# Designing a minibinder for a bacterial AAA+ ATPase domain

The target is a bacterial protein containing an AAA+ ATPase domain, and the sequence used here may be only one domain of it.

Target sequence: MSHLAEDLYKEIADGKNILLVGPTDSGKTWYVKNTLMPFLQEKNQKILYCSDSDSIPEGTRDFDILIIDEIETLLDQSFLEANSNDPEPYYSKEYLDKVENWHAKLKKLDVPGIFILTRNKPEEIKNLVDNYDELDWGAKVKSFVFERREQTPWRSPV

The binder starts as a 78-residue miniprotein.

Starting sequence: MSELEKLMKRLEEIFKEIKEKAEELKKAGEYNFKVSKKLSGVDIEFDPSLTEGEFEIFIETLDERREIYLRKLEKALQ

Here is the predicted structure of the unmutated complex.
């Protein structure tokens, strides 16, 4: 019986980056911090965990695996361009320069990445999984979906 | 039975109890509980205050967490 952490580690060993995608409250961040990171540490992997894009390192190689939580902002420009005939986003130049800088940092790293992305619409998640095997900065990814699997207790039919 | 086999059996019992309690709490709409166990110098601690979705993942991945502790026990015996 295969555990999720072992499946993720196998893909990393095969040269893939990981995209963990799911809706709000699907347990992605908790799973990463409380199960995946301890599992990888038991495999003698050094982990750098970035809680946001501002923490992305400048080219250092003193870790084996990079984890970036909340990568939505890394994808804003590409998502809007892919889903719009005419862009209507009012992103400042400063913001767009910031995203470009983050991408430049990520392109320089040659360690596997685990990227955590929140998307709440199932159609949007399916489109990402089906059609994106490469993130905006060139990272080839294998996607794993976290779904909300439980009904709320207050919705009893009887 | 070897020392490792005894610890594996005890670890399995601990995680079975954790799962049973977590399932009871989920049915009650409660997502808080505390477990603190020590097994051959390895600490097994849970003190989650989780959302519903996090609690679901906690339950679904308890077997993965048990395997992490098994590896810690193996190292402690080496």
């Amino acid at each position: 019986m295969s555990h999720l952490a072992e499946d993720l580690y196998k893909e990393i060993a095969d040269g893939k980056n990981i995209l963990l995608v799911g809706p709000t409250d699907s347990g992605k961040t908790w799973y990463v911090k409380n199960t995946l990171m301890p599992f990888l540490q038991e495999k003698n992997q050094k982990i750098l965990y970035c809680s946001d894009s501002d923490s992305i390192p400048e080219g250092t190689r003193d870790f084996d695996i990079l984890i970036i939580d909340e990568i939505e902002t890394l994808l804003d420009q590409s998502f809007l361009e892919a889903n719009s005939n005419d862009p209507e986003p009012y992103y400042s130049k400063e913001y767009l320069d910031k995203v470009e800088n983050w991408h430049a940092k990520l392109k320089k790293l040659d360690v596997p990445g685990i990227f955590i992305l929140t998307r709440n619409k199932p159609e949007e998640i399916k489109n990402l999984v089906d059609n994106y095997d490469e993130l905006d900065w060139g990272a080839k990814v294998k996607s794993f979906v976290f779904e909300r699997r439980e009904q709320t207790p207050w919705r009893s039919p009887v | 039975m070897s020392e490792l086999e005894k610890l594996m059996k005890r670890l399995e019992e601990i995680f079975k109890e954790i799962k049973e309690k977590a399932e009871e709490l989920k049915k009650a709409g409660e997502y808080n509980f505390k477990v603190s166990k020590k097994l051959s110098g390895v600490d097994i601690e849970f003190d989650p205050s989780l959302t519903e979705g996090e609690f679901e993942i906690f339950i679904e991945t308890l077997d993965e967490r048990r395997e992490i502790y098994l590896r810690k026990l193996e190292k402690a015996l080496q």

The site on the target includes the N-terminal residues M1 to A5, the loop from D25 to G27, a helical surface from W30 to E42, and F146, R148 and R149 near the C-terminus. The binder faces it mainly with its second helix and the loop just before it.

All structures here are computer models, and every effect on binding is predicted from them rather than measured. Each variant is built on the best design so far, the incumbent, and compared with it. All replacements are in the binder.

## I57V

What does a smaller branched side chain do early in helix 2?

Result: Predicted binding is improved, and I57V is carried forward. Valine reaches the same target residues as isoleucine: G27, W30, Y31 and F146. Elsewhere, binder E52 gains a salt bridge to target R148. Losing a methylene group may let the helix settle better against this aromatic patch.

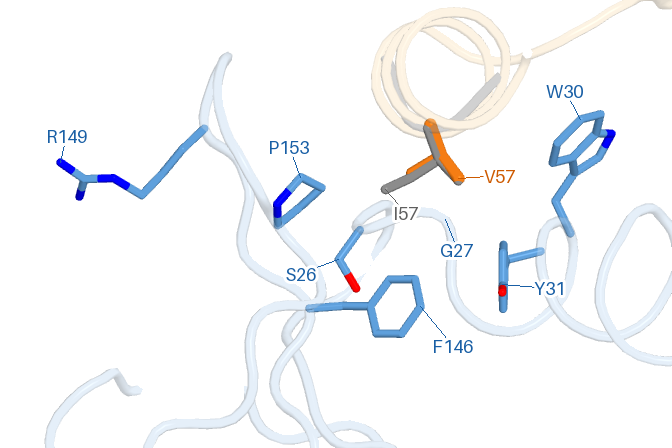
I57V beside target G27, W30, Y31 and F146, with the old side chain gray, the new one orange and target residues blue. Only one of the repeated predictions is pictured each time, with dashes for its possible hydrogen bonds; the discussion ignores those that don't recur across predictions.

## L50P, F58M and I68V

How do three hydrophobic swaps in the loop and helix 2 fare?

Result: Predicted affinity falls sharply, and the variant is dropped. In the incumbent, L50 and F58 lie against target W30, and I68 against target P38 and F39. Proline constrains the backbone, methionine lacks a ring and valine is shorter, so any could loosen the fit. The variant cannot be placed reliably, leaving its contacts unknown.

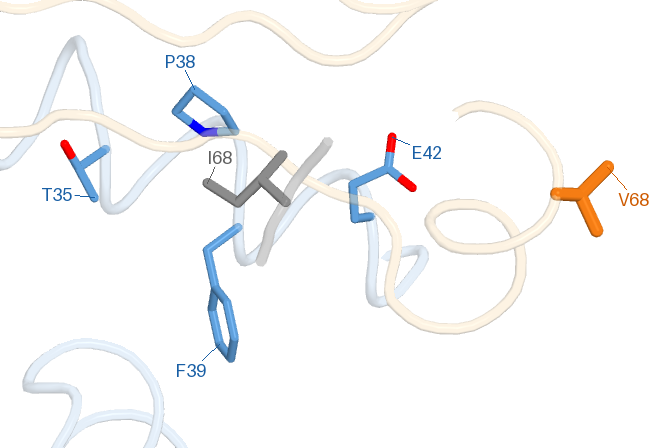
I68V near target P38 and F39, with the variant laid onto the earlier design's pose.

## E54A and E56Q

What follows from removing two negative charges early in helix 2?

Result: The pair is predicted to be very harmful and is discarded. No dependable binding pose emerges. Alanine would give up much of E54's contact with target W30, while glutamine should ease the repulsion between E56 and target E150. E54A is therefore the likelier cause, though it is not tested alone.

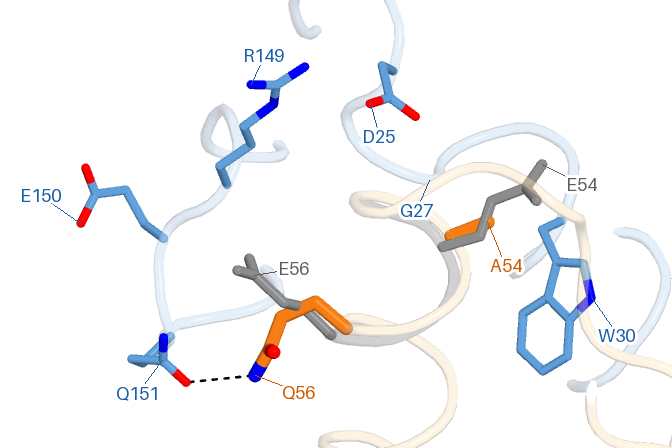
E54A and E56Q, shown with target W30, R149 and E150.

## T61F and R65Q

Does the middle of helix 2 suit an aromatic ring and a neutral amide?

Result: Predicted binding is essentially unchanged, so the incumbent stays. Position 61 keeps its contact with target Y31 and trades target W154 for L4. Like arginine, Q65 hydrogen-bonds to the backbone of target N34, and its contact with target T35 becomes a hydrogen bond. The replacements may each be neutral, or they may cancel.

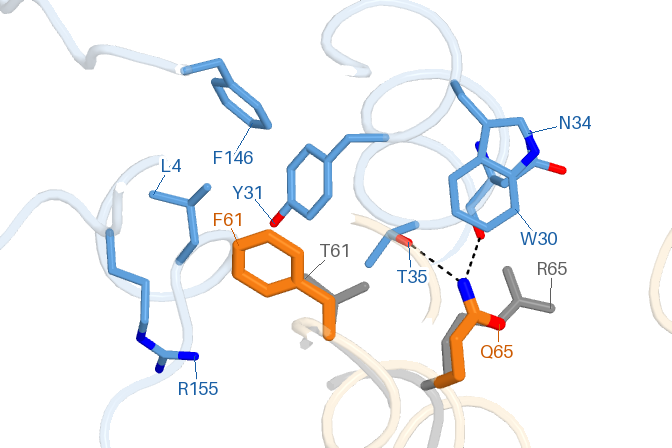
T61F and R65Q among target L4, Y31, N34 and T35.

## E64A, R65E and I68L

What if helix 2 takes a truncation, a charge reversal and a leucine?

Result: Predicted affinity decreases greatly, and none is kept. Binder E64 hydrogen-bonds to target Y31 and the backbone of target L4 and A5, which alanine's side chain cannot do. R65's bond to target N34 and I68's fit against target P38 and F39 are also at risk. With the pose uncertain, the loss cannot be assigned.

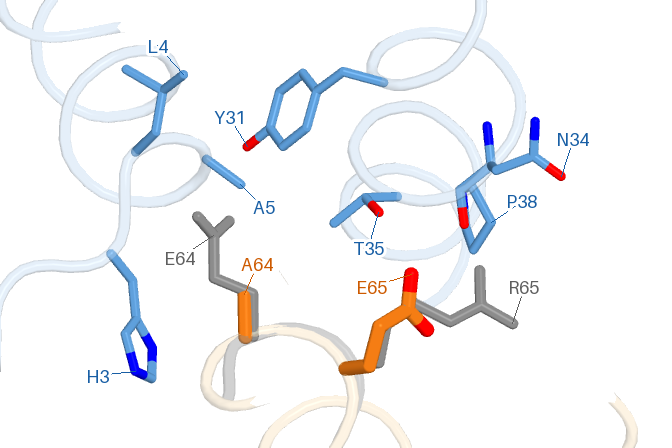
E64A and R65E near target L4, A5, Y31 and N34, overlaid on the earlier design's pose.

## T61S

Does threonine's methyl group matter here?

Result: Removing it is predicted to be harmless but brings no clear gain, so T61 stays. Serine still touches target Y31 but loses target W154, and binder K75 gains a hydrogen bond to the backbone of target E42. The W154 contact appears dispensable.

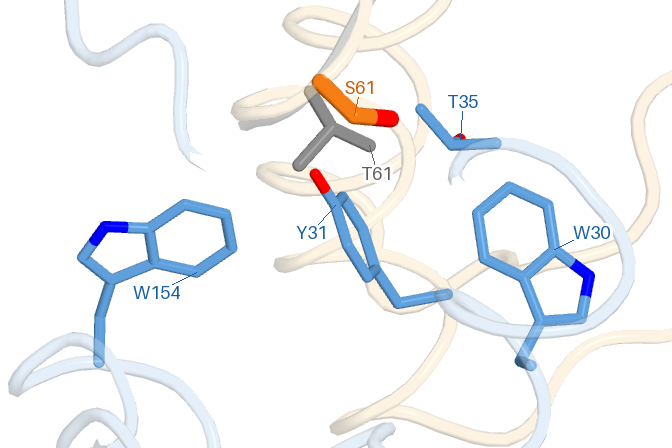
T61S with target Y31, T35 and W154.

## E60D, E64H and R66I

How does helix 2 respond to a shorter acid, a histidine and an isoleucine?

Result: Predicted binding is strongly reduced, and the incumbent stands. The model finds no convincing placement. Binder E60 lies against target P153, and R66 has no consistent partner. Suspicion falls on E64H, since a ring is unlikely to reproduce glutamate's hydrogen bonds.

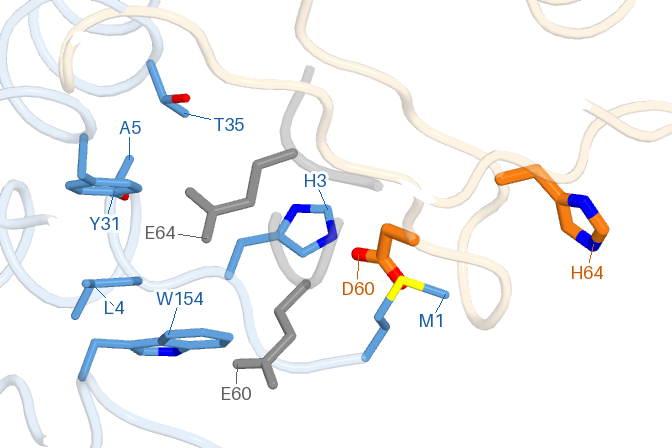
E64H and E60D with target L4, A5, Y31 and W154, superimposed on the earlier design's pose.

## L50H, E64K and K75H

What do two histidines and a charge reversal bring?

Result: A steep fall in predicted affinity rules this variant out, and its pose is unresolved. Lysine's side chain cannot accept the hydrogen bonds that E64 does. Histidine also puts a polar ring beside target W30 at position 50, and probably weakens position 75's salt bridge to target E42. Any of these could contribute.

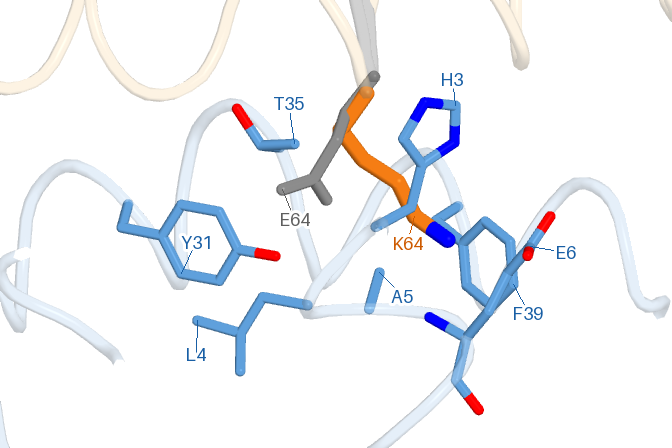
E64K near target L4, A5 and Y31, with the variant placed in the earlier design's pose.

## E52Q, E56I and E64D

Can three glutamates in helix 2 give way to an amide, a hydrophobe and a shorter acid?

Result: The combination is predicted to be highly harmful and is set aside. No trustworthy complex is obtained. E52Q removes the charge that pairs with target R148, while E56I removes one near target E150. D64 remains acidic but may be too short to reach the target backbone.

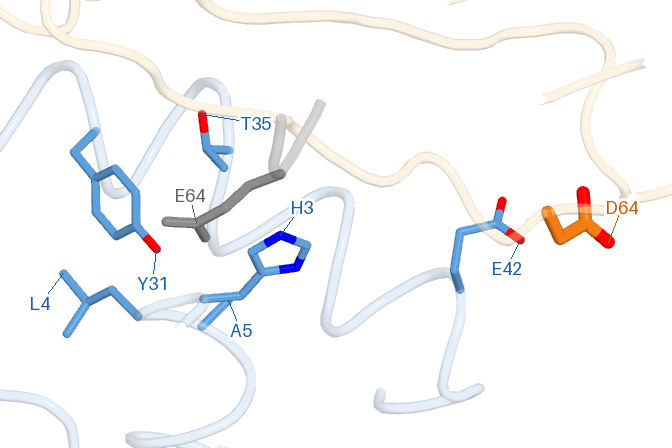
E64D beside target L4, A5 and Y31, mapped onto the earlier design's pose.

## L50S, D63E and E64N

What happens with serine in the loop, and a longer acid and an amide in helix 2?

Result: Predicted affinity decreases markedly, leaving the incumbent in place. The binder's position is again uncertain. D63 only grazes target M1 and H3, so the other replacements look more consequential. Serine offers target W30 little hydrophobic surface, and N64 has neither glutamate's reach nor its charge.

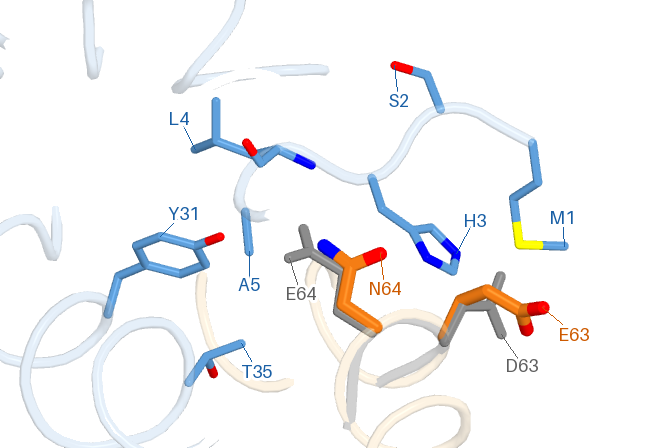
E64N and D63E near target M1 to A5, overlaid on the earlier design's pose.

## T61S and R65I

How does serine at 61 fare alongside isoleucine at 65?

Result: Predicted binding is greatly improved, and both replacements enter the incumbent. S61 keeps its contact with target Y31. I65 gives up arginine's hydrogen bond to target N34 and only brushes target W30, N34 and T35, while binder E60 gains a salt bridge to target R149.

Since T61S alone makes no clear difference, R65I seems responsible, by itself or in concert with serine. Its faint contacts do not explain so large a gain.

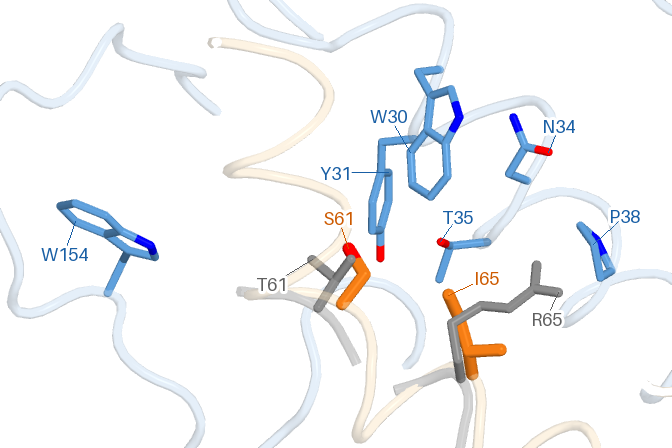
T61S and R65I facing target W30, Y31, N34 and T35.

## G53Y and R71D

What comes of a large ring early in helix 2 and a charge reversal late in it?

Result: Predicted affinity falls a long way, and both are rejected. The backbone of G53 hydrogen-bonds to target D25, a close approach that tyrosine may obstruct. R71D puts an acid where arginine pairs with target E6, although it also removes a repulsion with target K43. Neither explanation can be checked without a reliable pose.

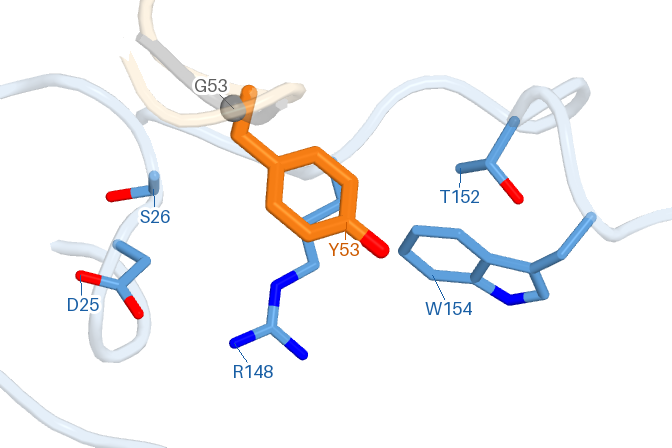
G53Y near target D25, S26 and R148.

## K26L, E60D and D63E

What does a leucine in helix 1 do together with two acid swaps in helix 2?

Result: Predicted affinity rises, and all three are carried forward. Where K26 has no steady partner, L26 rests against target R149. D60 preserves the salt bridge to that arginine, and E63 still only skims target H3.

Binder E23 now also pairs with R149, while binder E56 pairs with target R148 and binder E52 lies closer along it. Removing a positive charge near these arginines plausibly helps, but no replacement is isolated.

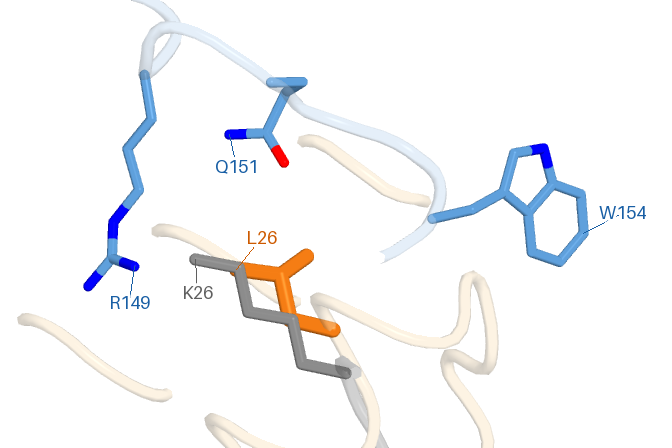
K26L with target R149, Q151 and W154.

## P48L, E63H and E67D

How do a leucine in strand 2 and a histidine and aspartate in helix 2 fare?

Result: The set is predicted to be helpful and becomes the incumbent. H63 nestles against target M1 and H3 and hydrogen-bonds to the backbone of target S2. D67 hydrogen-bonds to target H3, whereas E67 sits near the like-charged target E6. L48 lightly touches target W30, and binder S61 gains a hydrogen bond to target T35. A closer hold on the target's N-terminus is a likely explanation.

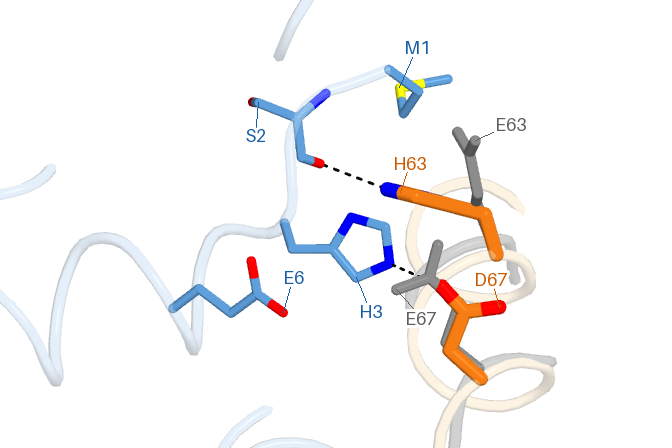
E63H and E67D beside target M1, S2, H3 and E6.

## R10E, S61T and H63D

What if helix 1 takes a charge reversal while positions 61 and 63 return to their starting residues?

Result: Predicted binding is reduced, so the variant is not kept. D63 retains only a glancing contact with target H3, losing target M1 and S2. T61 regains target W154 but loses the hydrogen bond to target T35. These losses seem to outweigh new contacts from binder D60, including a salt bridge to target R155. Position 10 has no steady target contact either way.

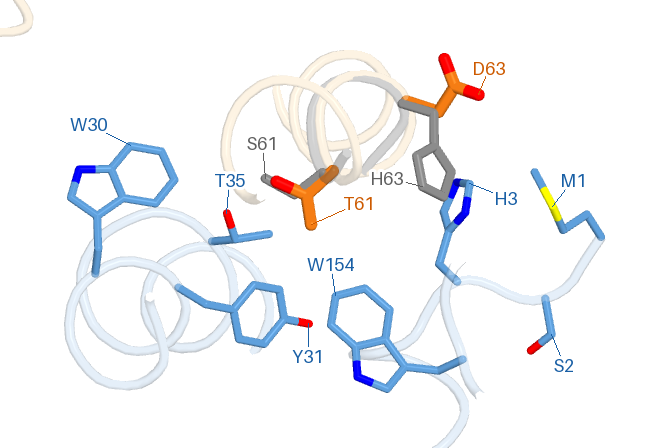
S61T and H63D with target M1, S2, H3, Y31 and T35.

## E52D and F58Y

Are two conservative replacements in helix 2 tolerated?

Result: Predicted affinity decreases sharply, and the incumbent remains. The variant has no well-defined pose. Aspartate may fall short of target R148, which E52 both lies along and pairs with, and tyrosine adds a hydroxyl to the ring that meets target W30. Either could be responsible.

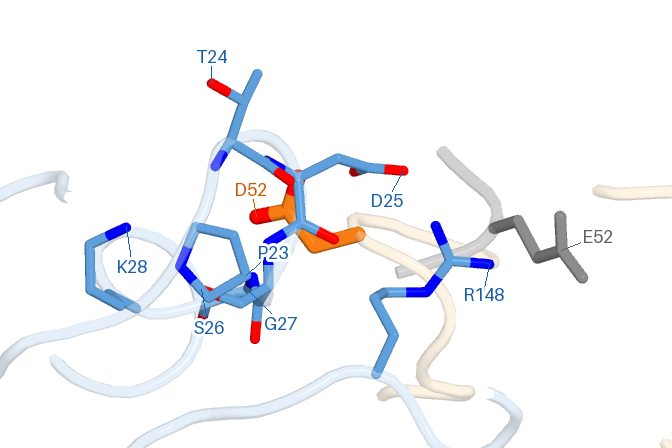
E52D near target D25 and R148, superimposed on the earlier design's pose.

## E64I

Can a hydrophobic side chain stand in for this glutamate?

Result: On its own, this replacement is predicted to be very harmful, and E64 stays. Isoleucine touches target A5, T35 and F39 but loses the hydrogen bonds to target Y31 and the L4 and A5 backbone. Nearby, binder S61 and D67 lose their hydrogen bonds, and H63 leaves target M1.

Glutamate's carboxylate seems to anchor this whole region. That fits the large predicted losses in the variants carrying alanine, histidine, lysine, aspartate or asparagine here, although each includes other replacements.

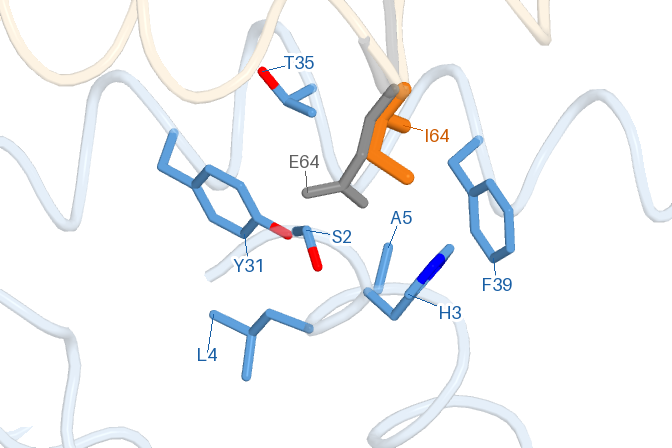
E64I among target L4, A5, Y31, T35 and F39.

## L50M, E54L and F58D

What follows from a methionine in the loop, with a leucine and an aspartate in helix 2?

Result: Predicted binding is severely reduced, and the variant is dropped. All three original side chains meet target W30, and the model cannot settle on a pose without them. Replacing a phenyl ring with a small acid looks especially disruptive, but the effects cannot be separated.

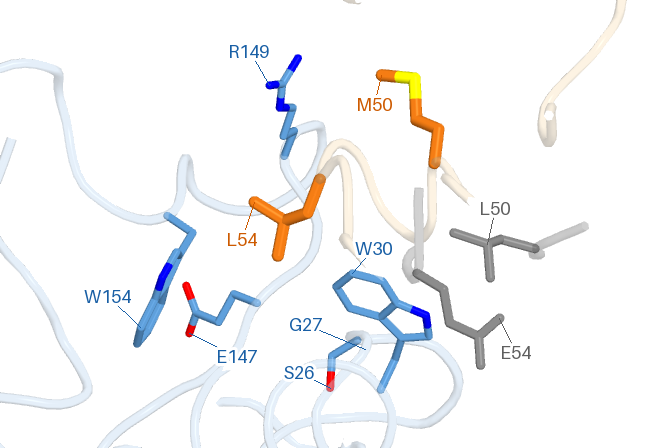
E54L and L50M around target W30, laid onto the earlier design's pose.

## The final design

The best design overall comes from the P48L, E63H and E67D variant. Relative to the start, it carries K26L, P48L, I57V, E60D, T61S, D63H, R65I and E67D. Its predicted binding is greatly improved, and its interface is modelled with confidence.

Final sequence: MSELEKLMKRLEEIFKEIKEKAEELLKAGEYNFKVSKKLSGVDIEFDLSLTEGEFEVFIDSLHEIRDIYLRKLEKALQ

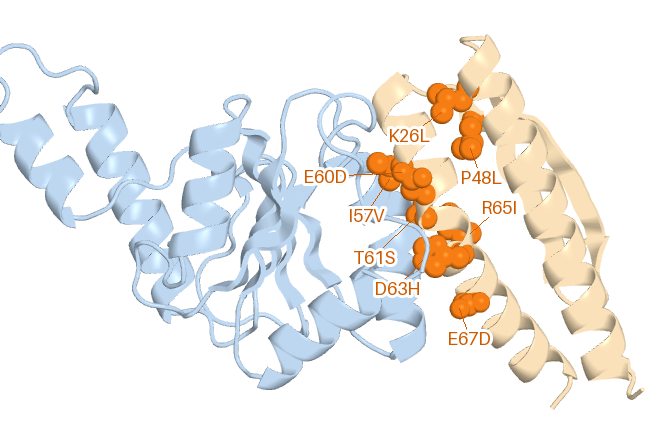
The final complex, with the target pale blue, the binder pale orange and side chains that differ from the start as orange spheres.

## What this target wants from a binder

The predictions most clearly favor glutamate at binder position 64, reaching target Y31 and the L4 and A5 backbone. Around it, they favor H63 and D67 against the target's N-terminus, and S61 paired with I65.

At the target's aromatic patch, they favor the compact V57, with L50, E54 and F58 retained against target W30. Farther along, I68 covers target P38 and F39, and K75 pairs with target E42. Target R148 and R149 suit an acidic binder surface of E23, E52, E56 and D60, with leucine rather than lysine at 26.

The predictions argue against replacing E64, disturbing the side chains around target W30, shortening or neutralizing E52, or adding bulk at G53 beside target D25. Only the warning about E64 rests on a replacement tested alone, so the others are less certain.